# Designing a nanobody against an HK97 gp10 family phage protein

A tryptophan on a helix near the end of the chain was the landmark of this binding site. Around it, leucines and a phenylalanine mingled with charged side chains on two helices, and a short loop completed the surface. The target was an HK97 gp10 family phage protein from Propionibacteriaceae, and the binder was a nanobody. Every structure and binding outcome described here was computed, not measured.

Target sequence: MPVAEELSERQKAALIRQQLSDANARGEAARAKVLIDEFLAAAKERGLQPRPLKARTLDGHTVKTDKTGWYLRTNHSVALDTEGNYYSLVVPGGWKERLRGVRLQPTLAPLVIGRGGRDGETGDLREFLAWTLDGTIPQD

Starting nanobody: QVQLVESGGGLVQAGGSLRLSCAASGFTFRMSRMYWYRQAPGKEREWVAAIRRNGGTIEYADSVKGRFTISRDNAKNTVYLQMNSLKPEDTAVYYCYVLHLPSYWGQGTQVTVSA

The two are predicted to dock like this:
Amino acid sequence: MPVAEELSERQKAALIRQQLSDANARGEAARAKVLIDEFLAAAKERGLQPRPLKARTLDGHTVKTDKTGWYLRTNHSVALDTEGNYYSLVVPGGWKERLRGVRLQPTLAPLVIGRGGRDGETGDLREFLAWTLDGTIPQD
Amino acid sequence: QVQLVESGGGLVQAGGSLRLSCAASGFTFRMSRMYWYRQAPGKEREWVAAIRRNGGTIEYADSVKGRFTISRDNAKNTVYLQMNSLKPEDTAVYYCYVLHLPSYWGQGTQVTVSA
Repeated sequence: MPVAEELSERQKAALIRQQLSDANARGEAARAKVLIDEFLAAAKERGLQPRPLKARTLDGHTVKTDKTGWYLRTNHSVALDTEGNYYSLVVPGGWKERLRGVRLQPTLAPLVIGRGGRDGETGDLREFLAWTLDGTIPQD
Repeated sequence: QVQLVESGGGLVQAGGSLRLSCAASGFTFRMSRMYWYRQAPGKEREWVAAIRRNGGTIEYADSVKGRFTISRDNAKNTVYLQMNSLKPEDTAVYYCYVLHLPSYWGQGTQVTVSA
């Protein structure tokens, strides 16, 4: 029958899985940083001007943010700022955010964008960065 | 890995026509803006034409407007350059190009227009 040692083993396994998941995400973000740095250099070289970023609340309103940069997807759901920080532009929000805007917090950049999304725009970060550089992803 | 393979070049008399093809693979072609460039002997590579996804906005260098037509077939992952009313100054190696990270060039195809 299970004893205190067995329950401790299950707790250890859960902690190990969390640690592996966290390490994997940091590894992806480090690889993504290489691509983002290449994008920043190319954007500067081509004169691709950043713009003030807007976000969308979960209930569908467009709100101002405190960040300037580039949208990476056609639906404007993710962006980079000018320092290469990665943001989700789908935010929780209420009437205060609609009036005052939101302060964005960066997240780790993944190597594949849109995984688990509803529709079609799943793909490699590298391709979305390239499409942002070539004007395929509208910035207005 | 991205590959771009041009074909259709050759020798043609002034006033003649050629159609170049660029077969593409290794990236999401239908979403990508495609370009033609050329490089004449002793000159720098210059832009000729561009076409956005799904045959959207099309742009030409002034020197080829009205004579060249860029098009694409997303089912075949191929971009085309129809070149009409060719002049000796159109003599060059023609390159297919995609702005990617990094960017990729094809091997080029020679177009020679004799007087």

Residues are numbered sequentially along each chain, not by an antibody scheme. In the starting model, the nanobody's CDR1 loop lay against the target's Glu127, Trp131 and Asp134. CDR2 reached the target loop at Gly135 and Thr136, while CDR3 met both helices. Each mutant was made from, and compared with, the best design so far: the current lead.

1. L99V shortened a CDR3 leucine that rested against the target's Arg46, Leu133 and Asp134. The mutant ranked higher and became the current lead. Valine kept the same partners, so the contacts did not explain the gain, though a compact hydrophobic side chain may have fitted more easily.

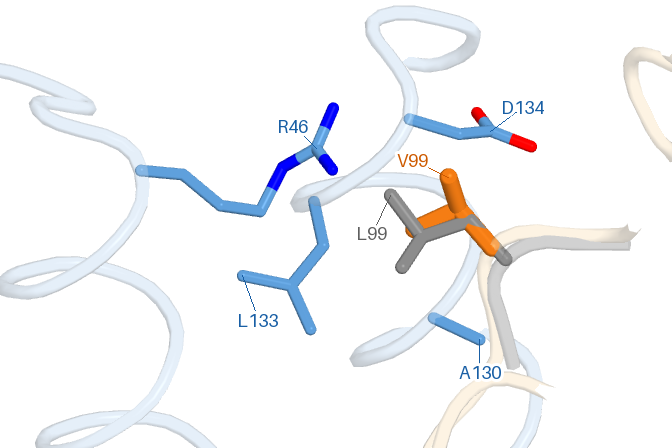
L99V beside target Arg46, Leu133 and Asp134, with the old side chain in gray, the new one in orange and target residues in blue. Each close-up shows one of several predicted models, with close polar atoms joined by dashes; the text follows the consensus of the predictions, so the two can differ.

2. F27M in CDR1 and P102L in CDR3 replaced residues that only grazed the target's Glu127 and Arg126, respectively. This was a far poorer predicted binder, and the lead stayed unchanged. No reliable binding arrangement emerged. The aromatic ring or the rigid proline may have supported the shape of its loop, but their effects could not be separated.

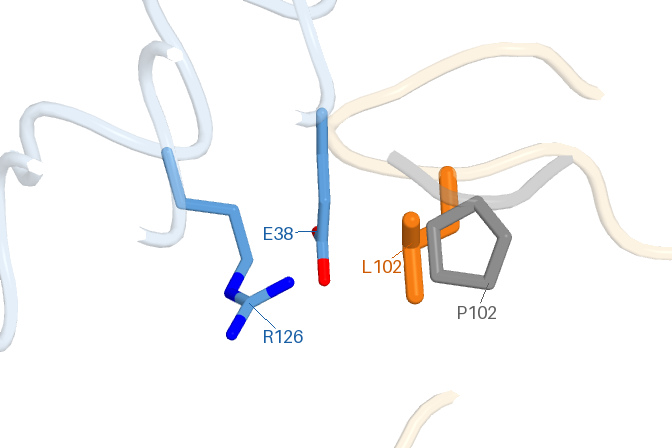
P102L, overlaid on the earlier design's pose, near target Glu38 and Arg126.

3. T28P removed a CDR1 threonine that leaned on the target's Trp131 and hydrogen-bonded to Glu127 through both side chain and backbone. The substitution was expected to reduce affinity sharply and was dropped. The model could not place the mutant with confidence. Proline has neither a hydroxyl nor a backbone NH, so it probably forfeited both bonds.

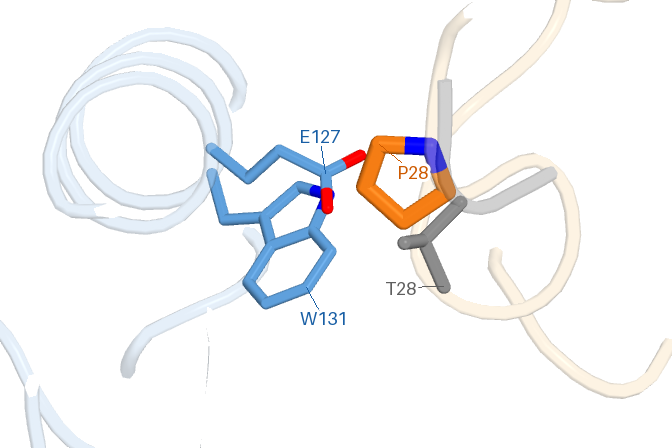
T28P, superimposed on the earlier pose, with target Glu127 and Trp131.

4. L101S changed a CDR3 leucine that nestled against the target's Glu38, Phe39 and Leu129 while its backbone hydrogen-bonded to Arg126. The mutant was far inferior by the score and was set aside. Its position on the target was uncertain, but serine was probably too small and polar to cover this largely hydrophobic patch.

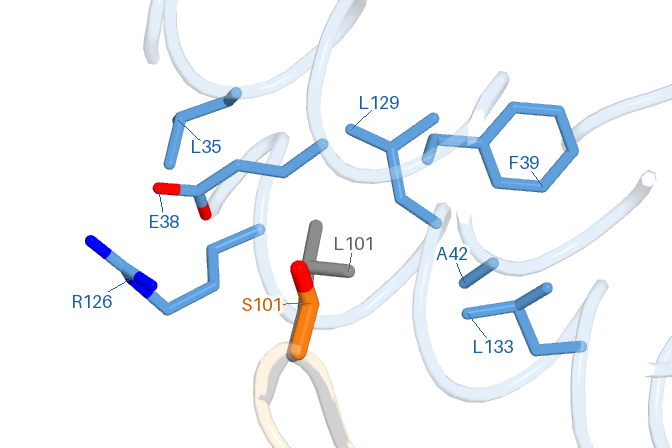
L101S, laid onto the earlier pose, among target Glu38, Phe39, Arg126 and Leu129.

5. L101E put an acidic side chain in place of the same leucine, next to the target's Glu38, Phe39 and Leu129. It ranked far lower, so leucine stayed. Again there was no dependable model of the complex. A carboxylate would likely have been costly to bury there, and Glu38 could have repelled it.

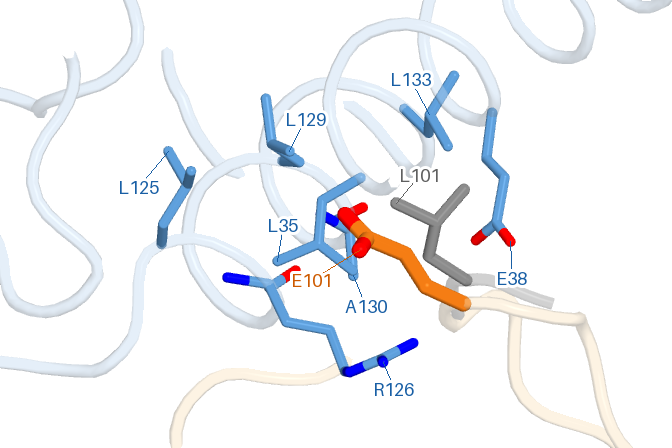
L101E, overlaid on the earlier pose, near target Leu35, Glu38, Leu129 and Leu133.

6. T28M replaced the threonine that engaged the target's Glu127 and Trp131, and R53I replaced a CDR2 arginine lying against Thr136. The pair was expected to make a much weaker binder and was not kept. The new contacts could not be trusted. Loss of the threonine hydroxyl was a plausible cause, consistent with T28P, although isoleucine may also have contributed.

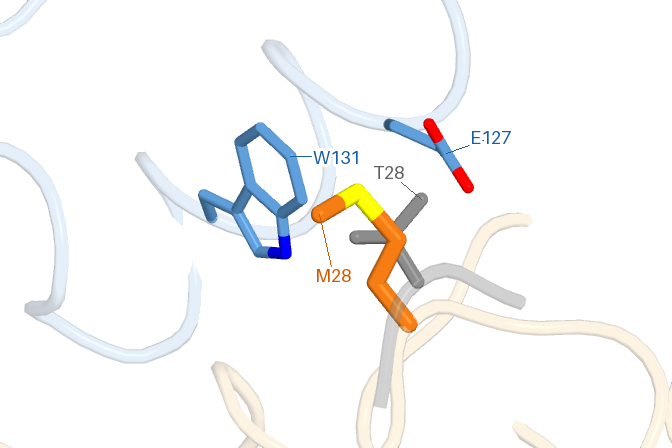
T28M beside target Glu127 and Trp131.

7. V99W and H100W placed adjacent tryptophans in CDR3. Valine had touched the target's Arg46, Leu133 and Asp134, and histidine had touched Arg126 and Ala130. The result ranked far below the current lead and was discarded. With no convincing complex to inspect, one reasonable guess was that the large rings crowded a loop lying close to the helices.

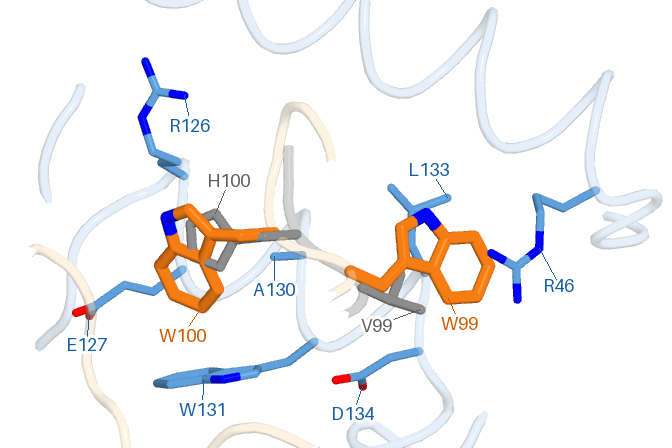
V99W and H100W with target Arg46, Arg126, Ala130, Leu133 and Asp134.

8. F27L altered the phenylalanine that brushed the target's Glu127, while H100K altered the histidine against Arg126 and Ala130. Together they were expected to reduce affinity greatly, and neither was carried forward. The binding mode was unresolved. Lysine may have been repelled by Arg126, or CDR1 may have needed its phenylalanine for support.

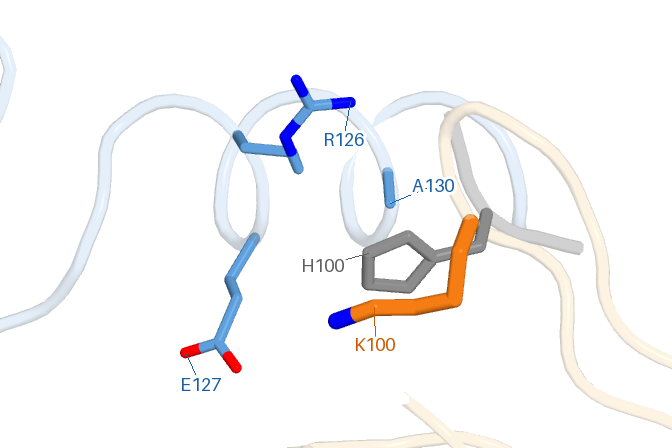
H100K near target Arg126, Glu127 and Ala130.

9. R52K exchanged a CDR2 arginine that hydrogen-bonded to the backbone of target Gly135, and L101R exchanged the leucine facing Glu38, Phe39 and Leu129. A much poorer predicted binder resulted, leaving the lead as it was. It had no well-defined placement. The serine and glutamate mutants cast suspicion on the charge at position 101, although R52K was not tested alone.

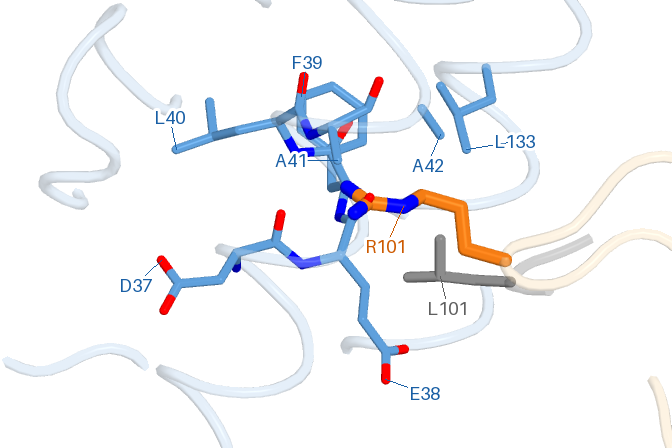
L101R, superimposed on the earlier pose, by target Glu38, Phe39, Ala42 and Leu133.

10. R53S and G56S introduced serines into CDR2, where the arginine had touched the target's Thr136 and the glycine had no lasting contact. This mutant was superior by the score and became the current lead. Neither serine engaged the target consistently, so the contacts offered no explanation. Either substitution might have helped through the conformation of the loop.

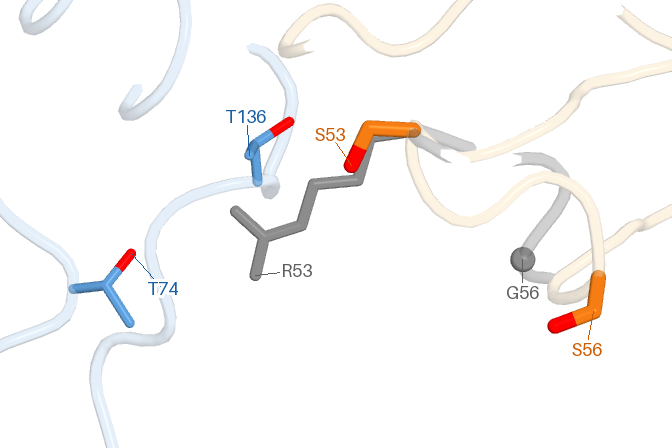
R53S and G56S with target Thr74 and Thr136.

11. R33N and R52S removed two arginines. In CDR1, Arg33 had lain against the target's Asp134 and hydrogen-bonded with it, while Arg52 had bonded to the Gly135 backbone. The mutant ranked about level with the current lead, which was retained. Asn33 bonded to both the backbone and side chain of Asp134, and the nanobody's Tyr35 gained packing and a hydrogen bond there too. Ser52 lost touch with the target, so gains and losses may have cancelled.

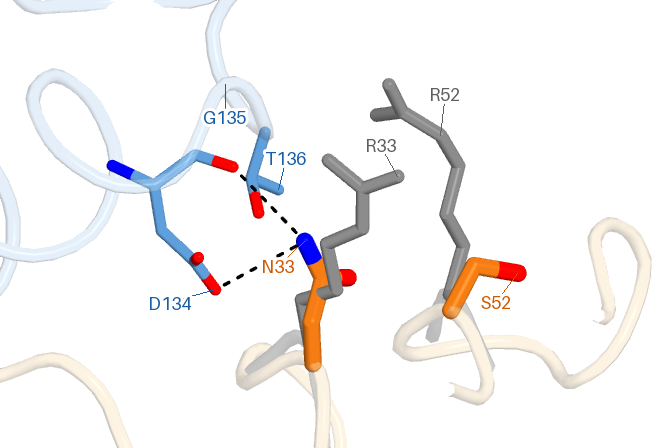
R33N and R52S beside target Asp134, Gly135 and Thr136.

12. F27W enlarged the CDR1 ring that only skimmed the target's Glu127. The mutant was expected to be a far weaker binder and was rejected. Tryptophan made the same marginal contact, which could not account for the drop. Since the methionine and leucine mutants had also fared badly, albeit alongside other substitutions, phenylalanine may have been a close fit within the nanobody itself.

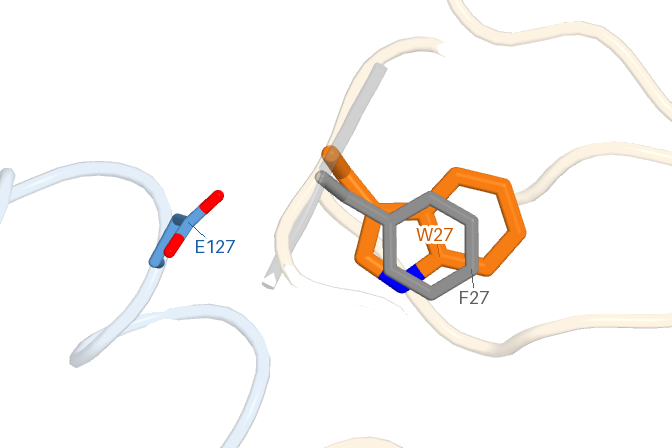
F27W next to target Glu127.

13. R33K kept the positive charge of the arginine that lay against the target's Asp134 and bonded to it through both backbone and side chain. It was expected to enhance affinity, and the mutant became the current lead. Lysine preserved the packing and the bond from its own backbone, but lost the side-chain bond to the backbone of Asp134. That bond was apparently dispensable, though the source of the gain was unclear.

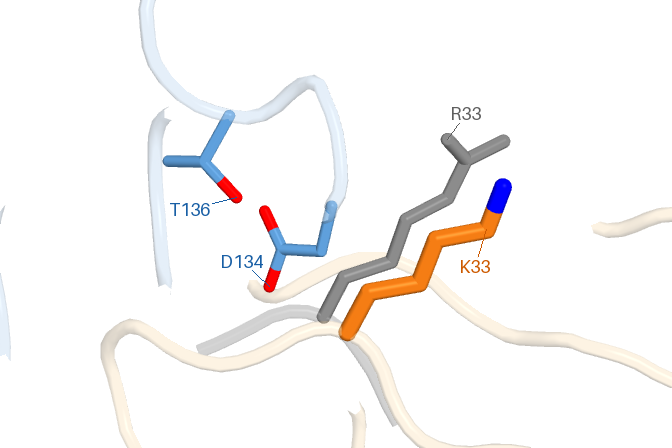
R33K with target Asp134 and Thr136.

14. T28I swapped the threonine at the target's Glu127 and Trp131 for a hydrophobic residue, while V99K put a charge where valine met Arg46, Leu133 and Asp134. Far inferior by the score, this mutant was abandoned. The prediction gave no credible complex. Isoleucine could not reproduce the hydroxyl's hydrogen bond, and lysine may have sat poorly beside Arg46 and Leu133, so either could have been responsible.

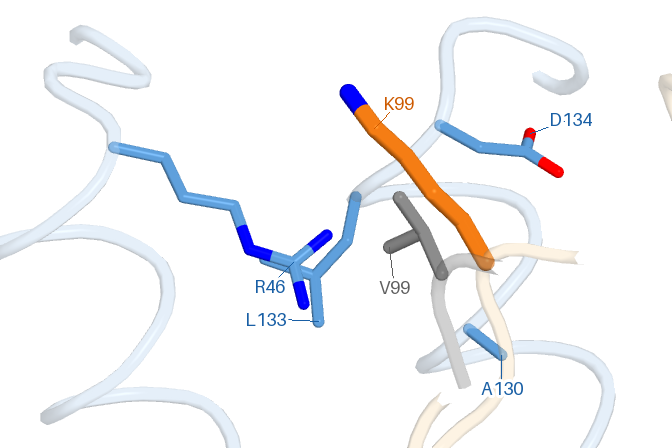
V99K among target Arg46, Ala130, Leu133 and Asp134.

15. L101I reshaped the leucine that by now touched the target's Leu35, Glu38, Phe39 and Leu129, and Y104V replaced a CDR3 tyrosine with no persistent target contact. The mutant was a better predicted binder and took over as the current lead. Ile101 traded Leu35 for Leu133, keeping its other partners and the backbone bond to Arg126, while Val104 stayed out of the interface. Isoleucine's branching may have suited the patch, but neither substitution could be credited alone.

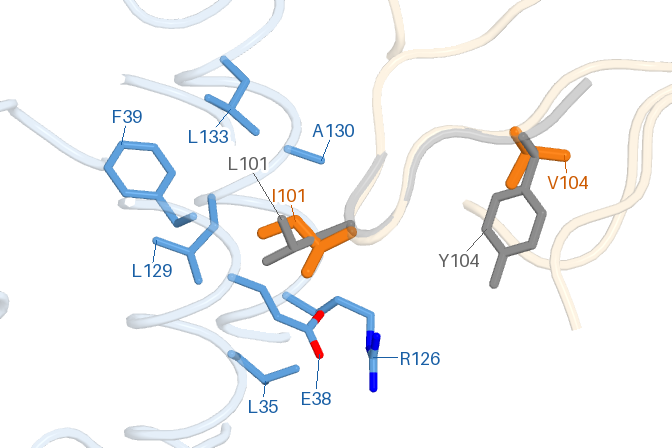
L101I and Y104V with target Leu35, Glu38, Phe39, Arg126, Leu129 and Leu133.

The best design overall carried R33K, R53S, G56S, L99V, L101I and Y104V. It ranked far higher than the starting nanobody, and its interface was predicted with confidence.

Final nanobody: QVQLVESGGGLVQAGGSLRLSCAASGFTFRMSKMYWYRQAPGKEREWVAAIRSNGSTIEYADSVKGRFTISRDNAKNTVYLQMNSLKPEDTAVYYCYVVHIPSVWGQGTQVTVSA

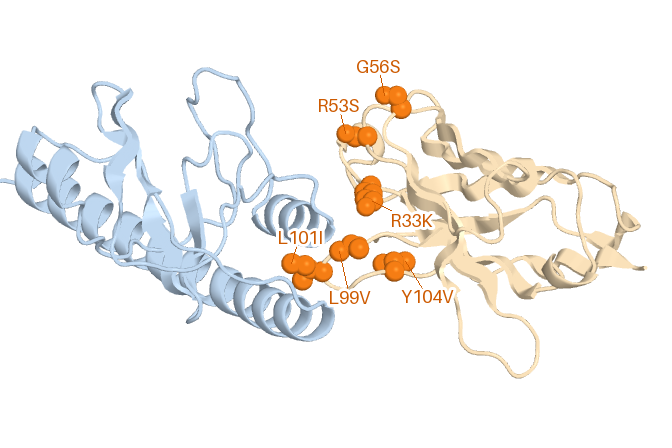
The whole final complex, with the target in pale blue, the nanobody in pale orange and side chains that differ from the start as orange spheres.

Against this target, the predictions favored modestly sized, branched hydrophobic side chains in CDR3. The nanobody's Val99 covered target Arg46, Leu133 and Asp134, and its Ile101 covered Glu38, Phe39, Leu129 and Leu133. Between them, His100 rested on target Arg126 and Ala130.

Elsewhere, they favored a mix of packing and hydrogen bonds. The nanobody's Thr28 offered its hydroxyl and backbone to target Glu127, and joined Met31 and Ser32 around target Trp131. Lysine was preferred to arginine at position 33, facing target Asp134, while Arg52 held the backbone of target Gly135. Small residues were accepted at nanobody positions 53, 56 and 104.

The clearest things to avoid, according to the predictions, were a polar or charged residue at 101, proline at 28 and tryptophan at 27. Paired substitutions gave less certain warnings against bulk or positive charge at 99 and 100, hydrophobic residues at 28, and losing Pro102. Every mutant that replaced Phe27 ranked far lower, so even a residue with little target contact appeared worth keeping.